Researcher: The target is the 50S ribosomal protein L7/L12-serine acetyltransferase from Gammaproteobacteria.

Target sequence: MSAENTPMQEQIPVTDTLSLRAVDERHVTELHQLVIKNQHWLQQSLSWPAEVSHEDETRRHVQGNVMLHQRGYAKMFLLFLHEEIIGVLSFNQIEPINKTAYIGYWIDESHNGQGLLSQALQAFMDYYARSGTVRRFVIKCRVANHKSNQVALRNGFTLEGCLKQAEFLNGSYDDQNIYGRIIDCDGQ

Starting minibinder: MRLTEEELERVIEKLVEETGGRSEEEIRAFVYAIERNLSYNGDNPLPDPENELAARAREYLERRER

Structure prediction before any mutation:
Amino acid sequence: MSAENTPMQEQIPVTDTLSLRAVDERHVTELHQLVIKNQHWLQQSLSWPAEVSHEDETRRHVQGNVMLHQRGYAKMFLLFLHEEIIGVLSFNQIEPINKTAYIGYWIDESHNGQGLLSQALQAFMDYYARSGTVRRFVIKCRVANHKSNQVALRNGFTLEGCLKQAEFLNGSYDDQNIYGRIIDCDGQ
Amino acid sequence: MRLTEEELERVIEKLVEETGGRSEEEIRAFVYAIERNLSYNGDNPLPDPENELAARAREYLERRER
């Protein structure tokens, strides 16, 4: 698919150097390389990275998410620092009637600890809240995943509950926290 | 992953048969993306995960862009 036939990419500015850009197929090679670079790190917290070996698997995931994005059931964005992809920020599932979105994310290991993900997350939520598409944002993470719990707390999420042994990962059933945040814009 | 590869293939084959006008590779990309995206939610398998995934994919395919 040529760039002229790709749906216009939705872009969300975050800072002068940081932006979110909706994924499309031109990003497949760079994204795949970033996944492979971070595979050992990502698979500690996510079930899918260990199964990624070929670029075609990344292409398939991107293609599927382009379709979901167009239909409003998911939104997959790449986090760009200048012109380099450094991570992913997504609504992995959107419930349109409930205006509720379930957030997933990861960032390149070498870019951790710089506040980049928090800045992007705020812009992401504000953008979709202002459009009226989403009013309730959800993060689910294992209780033991201290970094993800801190991302939720730092970004104004409220702990709404704990599901016991709700997540199977790397051979164990772990407790999962559910965080929610409401951003309700007038005139919605 | 909540479903085995065999279970996913059955979902894909069913949807390809039902939609008639879409390629298997397009349906495959869609189904795999839904399933991988849902794994972030940590949701436990539903009683009939193949039929639920098929139903979600069918619903999502019918939806017009908002």
């Amino acid at each position: 698919m040529s760039a002229e036939n790709t749906p216009m990419q939705e872009q969300i500015p975050v800072t002068d150097t940081l932006s979110l850009r909706a994924v499309d197929e031109r990003h497949v090679t760079e994204l795949h390389q970033l996944v492979i670079k971070n595979q050992h790190w990502l698979q500690q917290s996510l079930s899918w990275p260990a199964e990624v070996s070929h670029e075609d698997e990344t292409r398939r995931h991107v293609q599927g998410n382009v379709m979901l994005h167009q239909r409003g059931y998911a939104k997959m964005f790449l986090l760009f620092l200048h012109e380099e992809i450094i991570g992913v920020l997504s609504f992995n599932q959107i419930e349109p009637i409930n205006k509720t979105a379930y957030i997933g994310y990861w960032i390149d290991e070498s870019h951790n600890g710089q506040g980049l993900l928090s800045q992007a997350l705020q812009a992401f939520m504000d953008y979709y809240a202002r459009s009226g598409t989403v009013r309730r944002f959800v993060i689910k993470c294992r209780v033991a995943n201290h970094k993800s719990n801190q991302v939720a707390l730092r970004n104004g999420f409220t702990l709404e509950g704990c599901l016991k042994q709700a997540e199977f990962l790397n051979g164990s059933y772990d407790d999962q926290n559910i965080y929610g945040r409401i951003i309700d814009c007038d005139g919605q | 992953m909540r479903l085995t590869e065999e279970e996913l293939e059955r979902v894909i084959e069913k949807l390809v048969e039902e939609t008639g006008g879409r390629s298997e590779e397009e349906i495959r990309a869609f189904v795999y993306a839904i399933e991988r995206n849902l794994s972030y939610n940590g949701d436990n398998p539903l009683p009939d995960p193949e039929n639920e995934l098929a139903a979600r994919a069918r619903e999502y395919l019918e939806r017009r862009e908002r």

Modeller: Every structure and outcome here is computed, and none is measured.

Researcher: Does E59→F/R64→L loosen the binder's hold on the target?

Modeller: Yes, the predicted hold is reduced. The new side chains, in helix 3 and the tail, rest against target Y73 and R71, which the old ones only graze. Binder N41, however, loses a backbone hydrogen bond to target K140. Neither mutation can be blamed alone, and the starting design remains the parent.

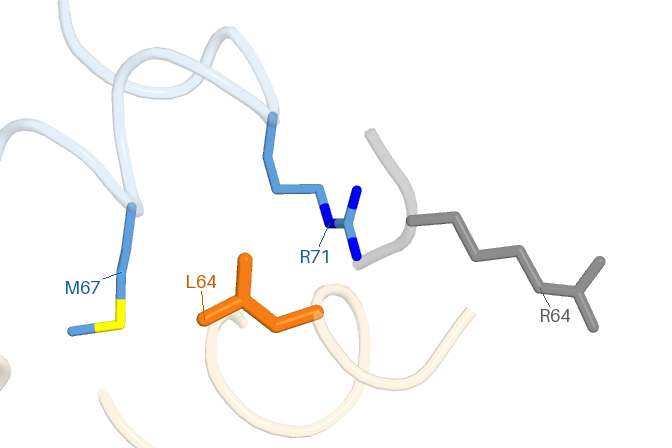
R64→L near target M67 and R71, with the old binder overlaid on the new pose, the old side chain gray, the new one orange and target residues blue. Only one of the repeated predictions is pictured each time, with dashes for its possible hydrogen bonds; the text counts only contacts that most of the models share.

Researcher: With A29→M/R63→N, would the binder hold on more firmly?

Modeller: No, less firmly, by prediction. In helix 2, methionine trades alanine's contact with target R60 for M67. In the tail, asparagine hydrogen-bonds to target Y73 but lacks arginine's packing against R71 and P96, perhaps because it is shorter. The parent stays.

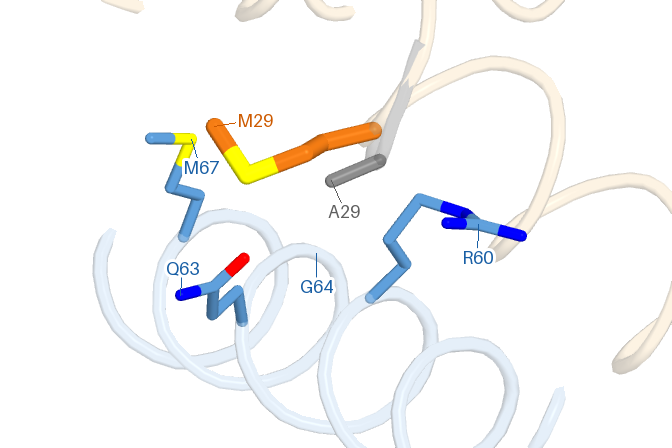
A29→M beside target R60, Q63, G64 and M67.

Researcher: Does E65→R damage the interface?

Modeller: Yes, binding is expected to suffer, so glutamate stays. The mutation reverses a charge in the tail, yet neither side chain steadily touches the target. Scattered gains and losses elsewhere offer no clear explanation.

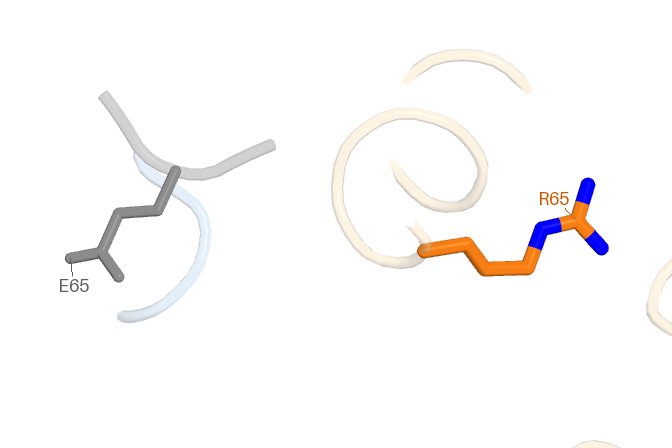
E65→R with the old binder overlaid on the new pose and no target residue near enough to draw.

Researcher: How does predicted affinity change with R36→Y?

Modeller: Predicted affinity falls, and the mutant is dropped. The helix 2 arginine lies against target W48 and H61. Tyrosine keeps only H61, and the binder shifts, suggesting that a rigid, bulky ring fits this spot less well.

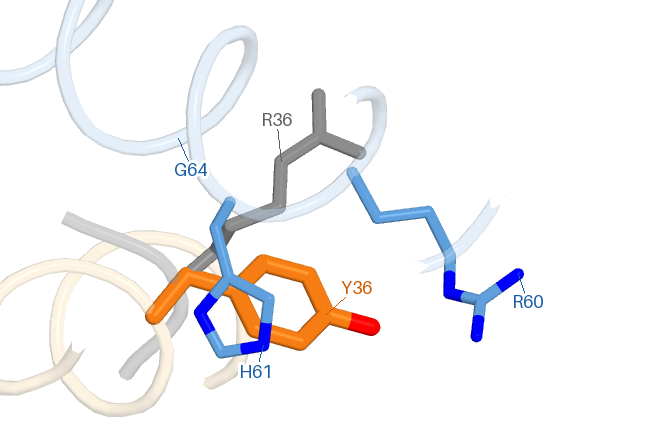
R36→Y near target R60, H61 and G64, with the old binder overlaid on the new pose.

Researcher: Does Y40→I/R66→Y reduce the hold?

Modeller: Yes, the modelled hold weakens. Binder Y40, in helix 2, nestles among target L46, W48, N92 and G104 and hydrogen-bonds to W48. Isoleucine, shorter and without a hydroxyl, reaches only W48 and N92. The binder's last residue also loses a glancing contact with target Q70. Position 40 seems the likelier cause, though it is not isolated. Neither mutation is kept.

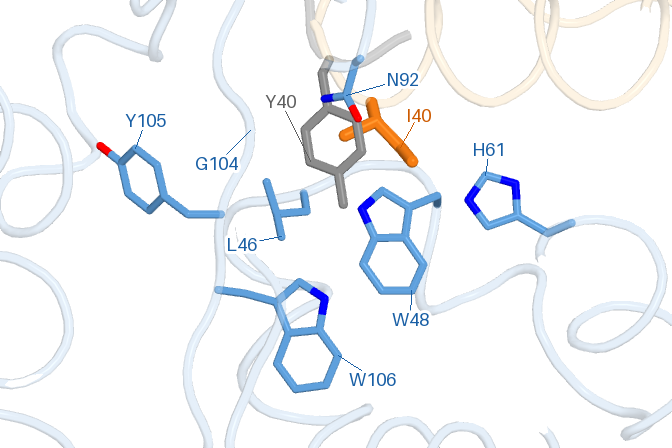
Y40→I among target L46, W48, N92, G104 and W106.

Researcher: Would Y60→A make the binder hold more firmly?

Modeller: Yes, more firmly in the prediction, and this mutant becomes the parent. The helix 3 tyrosine touches target L68, R71 and Y73, while alanine touches only Y73. However, binder I34 now reaches target Y73, and binder E5 and E26 form salt bridges with target R60 and R71, respectively. Removing bulk may let the helices settle better.

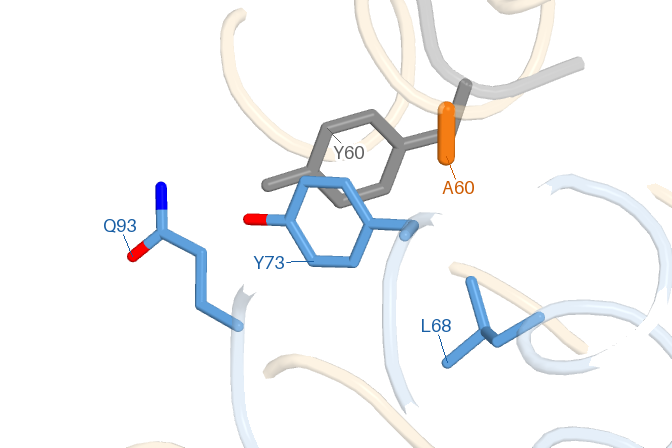
Y60→A beside target L68, Y73 and Q93.

Researcher: Is Y40→E harmful to the interface?

Modeller: Yes, predicted binding suffers greatly, so tyrosine stays. In the parent it contacts target W48, N92, G104, Y105 and W106, with a hydrogen bond to W106. The mutant cannot be placed reliably. A carboxylate is probably costly to bury in this largely aromatic pocket and cannot fill it as a ring does.

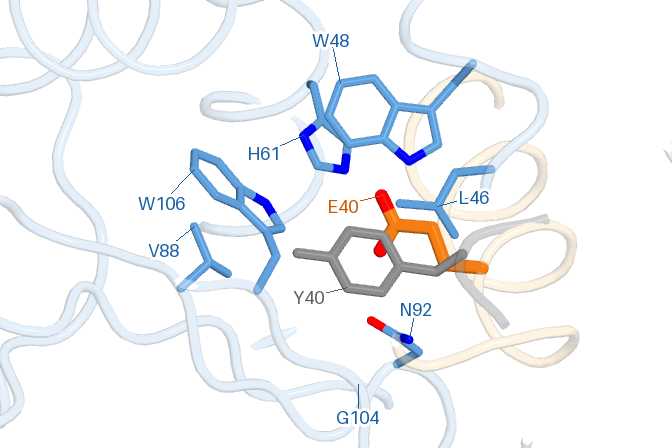
Y40→E among target W48, V88, N92, G104 and W106.

Researcher: Describe the change in predicted affinity from F30→I/N44→T.

Modeller: Predicted affinity rises, and both mutations join the parent. In helix 2, isoleucine keeps phenylalanine's hydrophobic contacts with target M67 and L68 but leaves R71. In the following loop, asparagine grazes target A166, and threonine also brushes K140 and Q176. A compact side chain may suit the M67 patch, but two salt bridges disappear elsewhere, so the contacts hardly explain the gain.

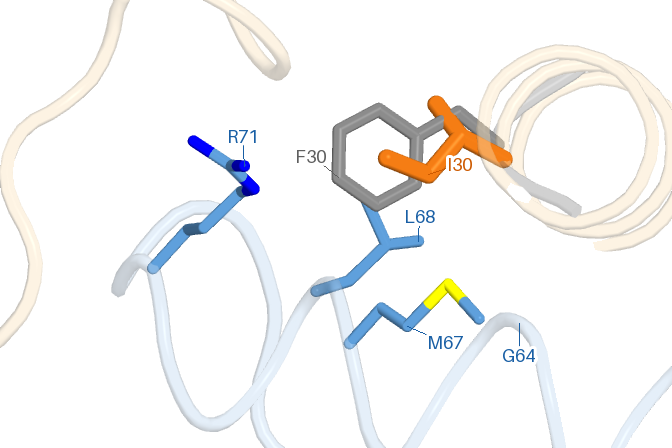
F30→I beside target G64, M67, L68 and R71.

Researcher: Does R36→V/D43→R/L61→D weaken the hold?

Modeller: Yes, the computed hold is greatly reduced, with no trustworthy pose, and the parent stands. There, binder R36 lies against target W48 and H61, loop residue D43 meets target E167 and Q176, and L61 in helix 3 makes a backbone hydrogen bond to target R71. Shortening one side chain and altering three charges could disturb any of these sites.

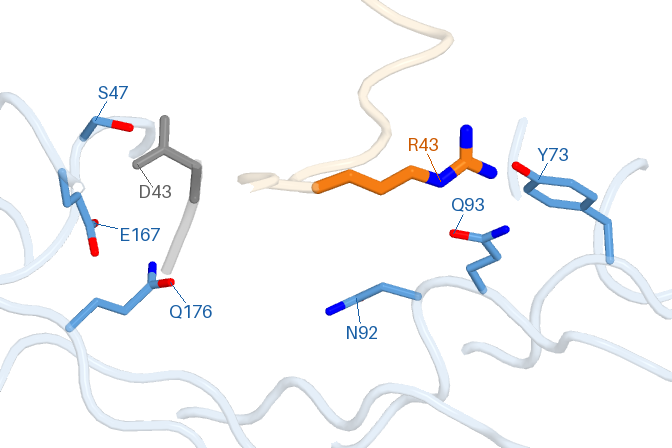
D43→R overlaid on the parent's pose, with target residues including N92, Q93, E167 and Q176.

Researcher: Would a binder carrying N41→L/E65→R hold more firmly?

Modeller: No, it is predicted to hold far less firmly, and is set aside. In the parent, N41 at the end of helix 2 touches target G104 and hydrogen-bonds to the K140 backbone, while binder E65 skims target Q70. The mutant has no dependable pose. E65→R is already unfavorable alone, so leucine need not be responsible.

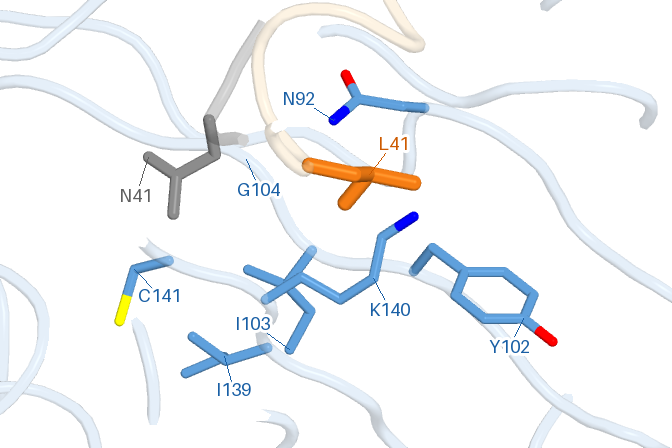
N41→L overlaid on the parent's pose, near target N92, Y102, G104 and K140.

Researcher: Can you tell me whether N37→D/Y40→E damages the interface?

Modeller: It does in the prediction, so the parent is unchanged. In helix 2, aspartate preserves asparagine's hydrogen bonds to target H61 and N65. Glutamate hydrogen-bonds to target W48 and N92 but loses tyrosine's contacts with H61, V88, G104 and W106. New polar bonds apparently cannot replace a filled pocket.

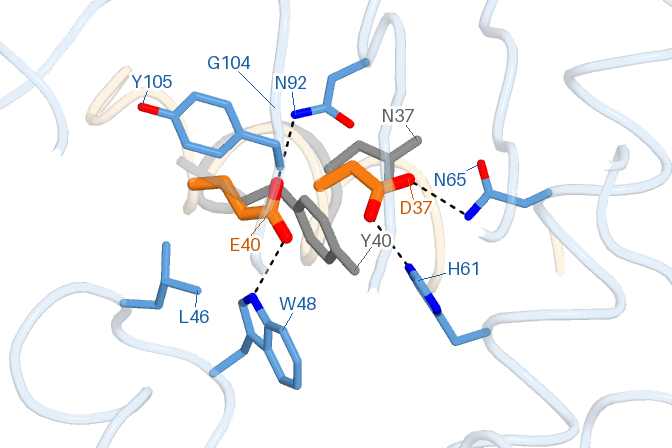
N37→D/Y40→E among target L46, W48, H61, N65 and N92.

Researcher: What happens to predicted affinity with E7→Q/Y40→E?

Modeller: Predicted affinity falls sharply, and neither mutation is kept. Binder position 7, in helix 1, makes no lasting target contact either way. Glutamate again bonds to target W48 and N92 while giving up the rest of tyrosine's pocket, and binder R2 loses its salt bridge to target E51. This agrees with Y40→E alone.

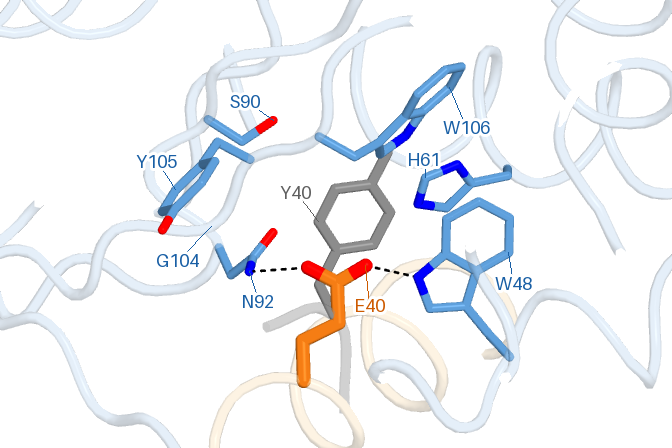
Y40→E near target W48, H61, N92, G104 and W106.

Researcher: Does N37→D/N41→L/P45→N reduce the binder's hold?

Modeller: No, the predicted hold becomes firmer, making this the new parent. Aspartate retains the hydrogen bonds to target H61 and N65. Leucine exchanges asparagine's contact with target G104 for N92, Q93 and Y102, and bonds to K140 through its own backbone. In the loop, where proline only grazes target A166, asparagine hydrogen-bonds to the Q165 backbone and rests on Y173. Broader packing and a new hydrogen bond may both help, but no mutation earns sole credit.

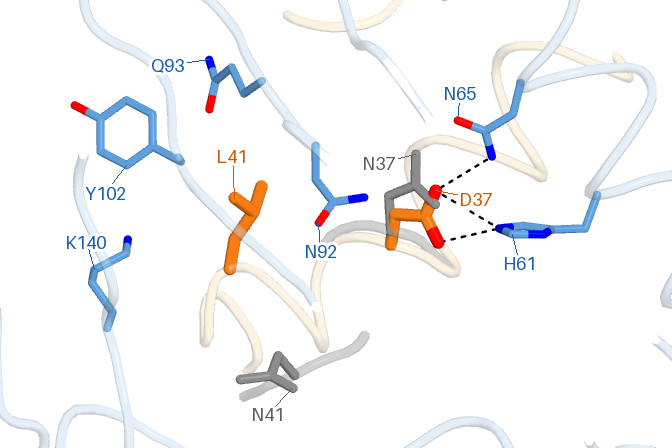
N37→D and N41→L near target H61, N65, N92, Q93, Y102 and K140, with the old binder overlaid on the new pose.

Researcher: With R36→H, would the hold be firmer?

Modeller: No, it is modelled as about equally firm, so arginine stays. Histidine keeps arginine's contacts with target W48 and H61 and adds a hydrogen bond to H61. Since tyrosine here loses W48 and fares worse, touching both rings may matter more than a positive charge.

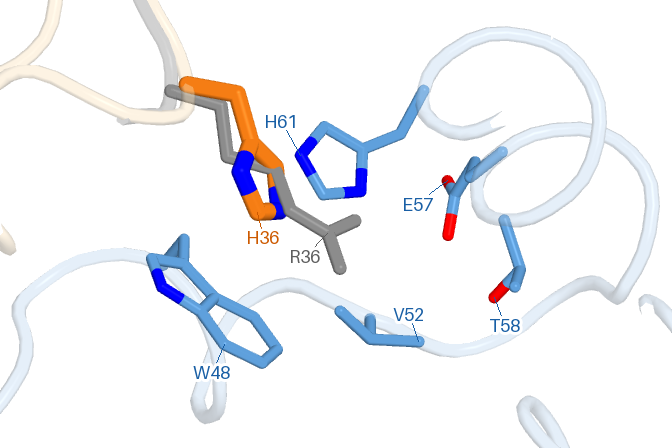
R36→H beside target W48, V52, E57, T58 and H61.

Researcher: Does L8→V/N51→G/E65→R harm the interface?

Modeller: Yes, binding is expected to suffer badly, with no reliable placement, and the parent is retained. Binder L8 and N51 have no steady target contacts, though valine and glycine could destabilize helices 1 and 3, where they sit. Binder E65 in this parent touches target G72 and forms a salt bridge with K75, which arginine would presumably repel.

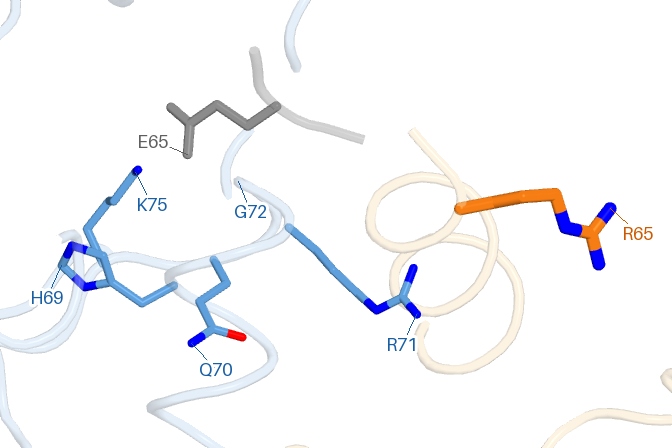
E65→R overlaid on the parent's pose, near target Q70, R71, G72 and K75.

Researcher: Describe the effect of D37→Y/R63→M on predicted affinity.

Modeller: Predicted affinity drops steeply, and the mutant is discarded. Tyrosine leans on target R60 and H61 without aspartate's hydrogen bonds to H61 and N65. Methionine still covers target G72, Y73 and P96 but loses arginine's hydrogen bonds to R71, G72 and I94. The binder shifts, suggesting that these polar links help position it.

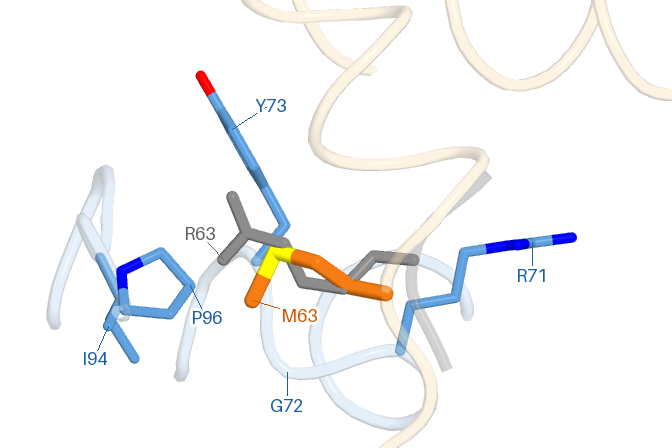
R63→M beside target R71, G72, Y73, I94 and P96.

Researcher: Does A29→L/Y40→E/E65→R lessen the hold?

Modeller: Yes, the predicted hold is far weaker, and no credible pose emerges, so the parent stays. There, binder A29 touches target M67, binder Y40 fills the pocket by target W48 and W106, and binder E65 pairs with target K75. Y40→E and E65→R are each unfavorable alone, so little can be inferred about leucine.

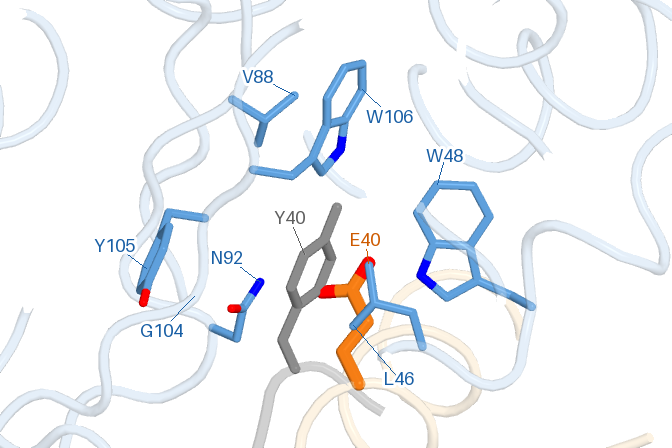
Y40→E overlaid on the parent's pose, among target L46, W48, N92, Y105 and W106.

Researcher: Which design is best overall?

Modeller: The one carrying F30→I/N37→D/N41→L/N44→T/P45→N/Y60→A, which is predicted to be far better than the start.

Its sequence: MRLTEEELERVIEKLVEETGGRSEEEIRAIVYAIERDLSYLGDTNLPDPENELAARAREALERRER

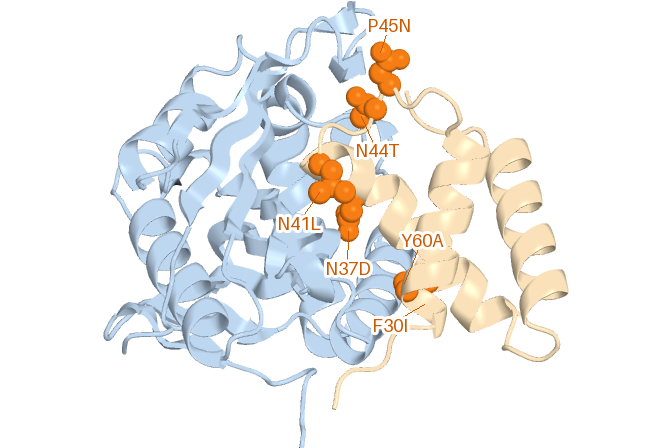
The final complex, with the target pale blue, the binder pale orange and side chains that differ from the start as orange spheres.

Researcher: What does this target want from a binder?

Modeller: The predictions favor an interface built on helix 2, most clearly with tyrosine at binder position 40, filling the pocket around target W48, N92 and W106. Position 37 suits a small hydrogen-bonding residue, aspartate or asparagine, facing target H61 and N65. Position 36 accepts arginine or histidine against target W48 and H61. In helix 3, alanine is favored over tyrosine at 60, beside target Y73.

Support for the rest comes largely from combined mutations: isoleucine at 30 against target M67 and L68, leucine at 41 by target Y102, and polar loop residues at 44 and 45. In the tail, the predictions favor arginine at 63, bonding to the target backbone, and glutamate at 65 near target K75.

They argue against glutamate at 40, arginine at 65 and tyrosine at 36, each unfavorable alone. Less certainly, they disfavor isoleucine at 40, a bulky ring at 37 and replacing the arginine at 63.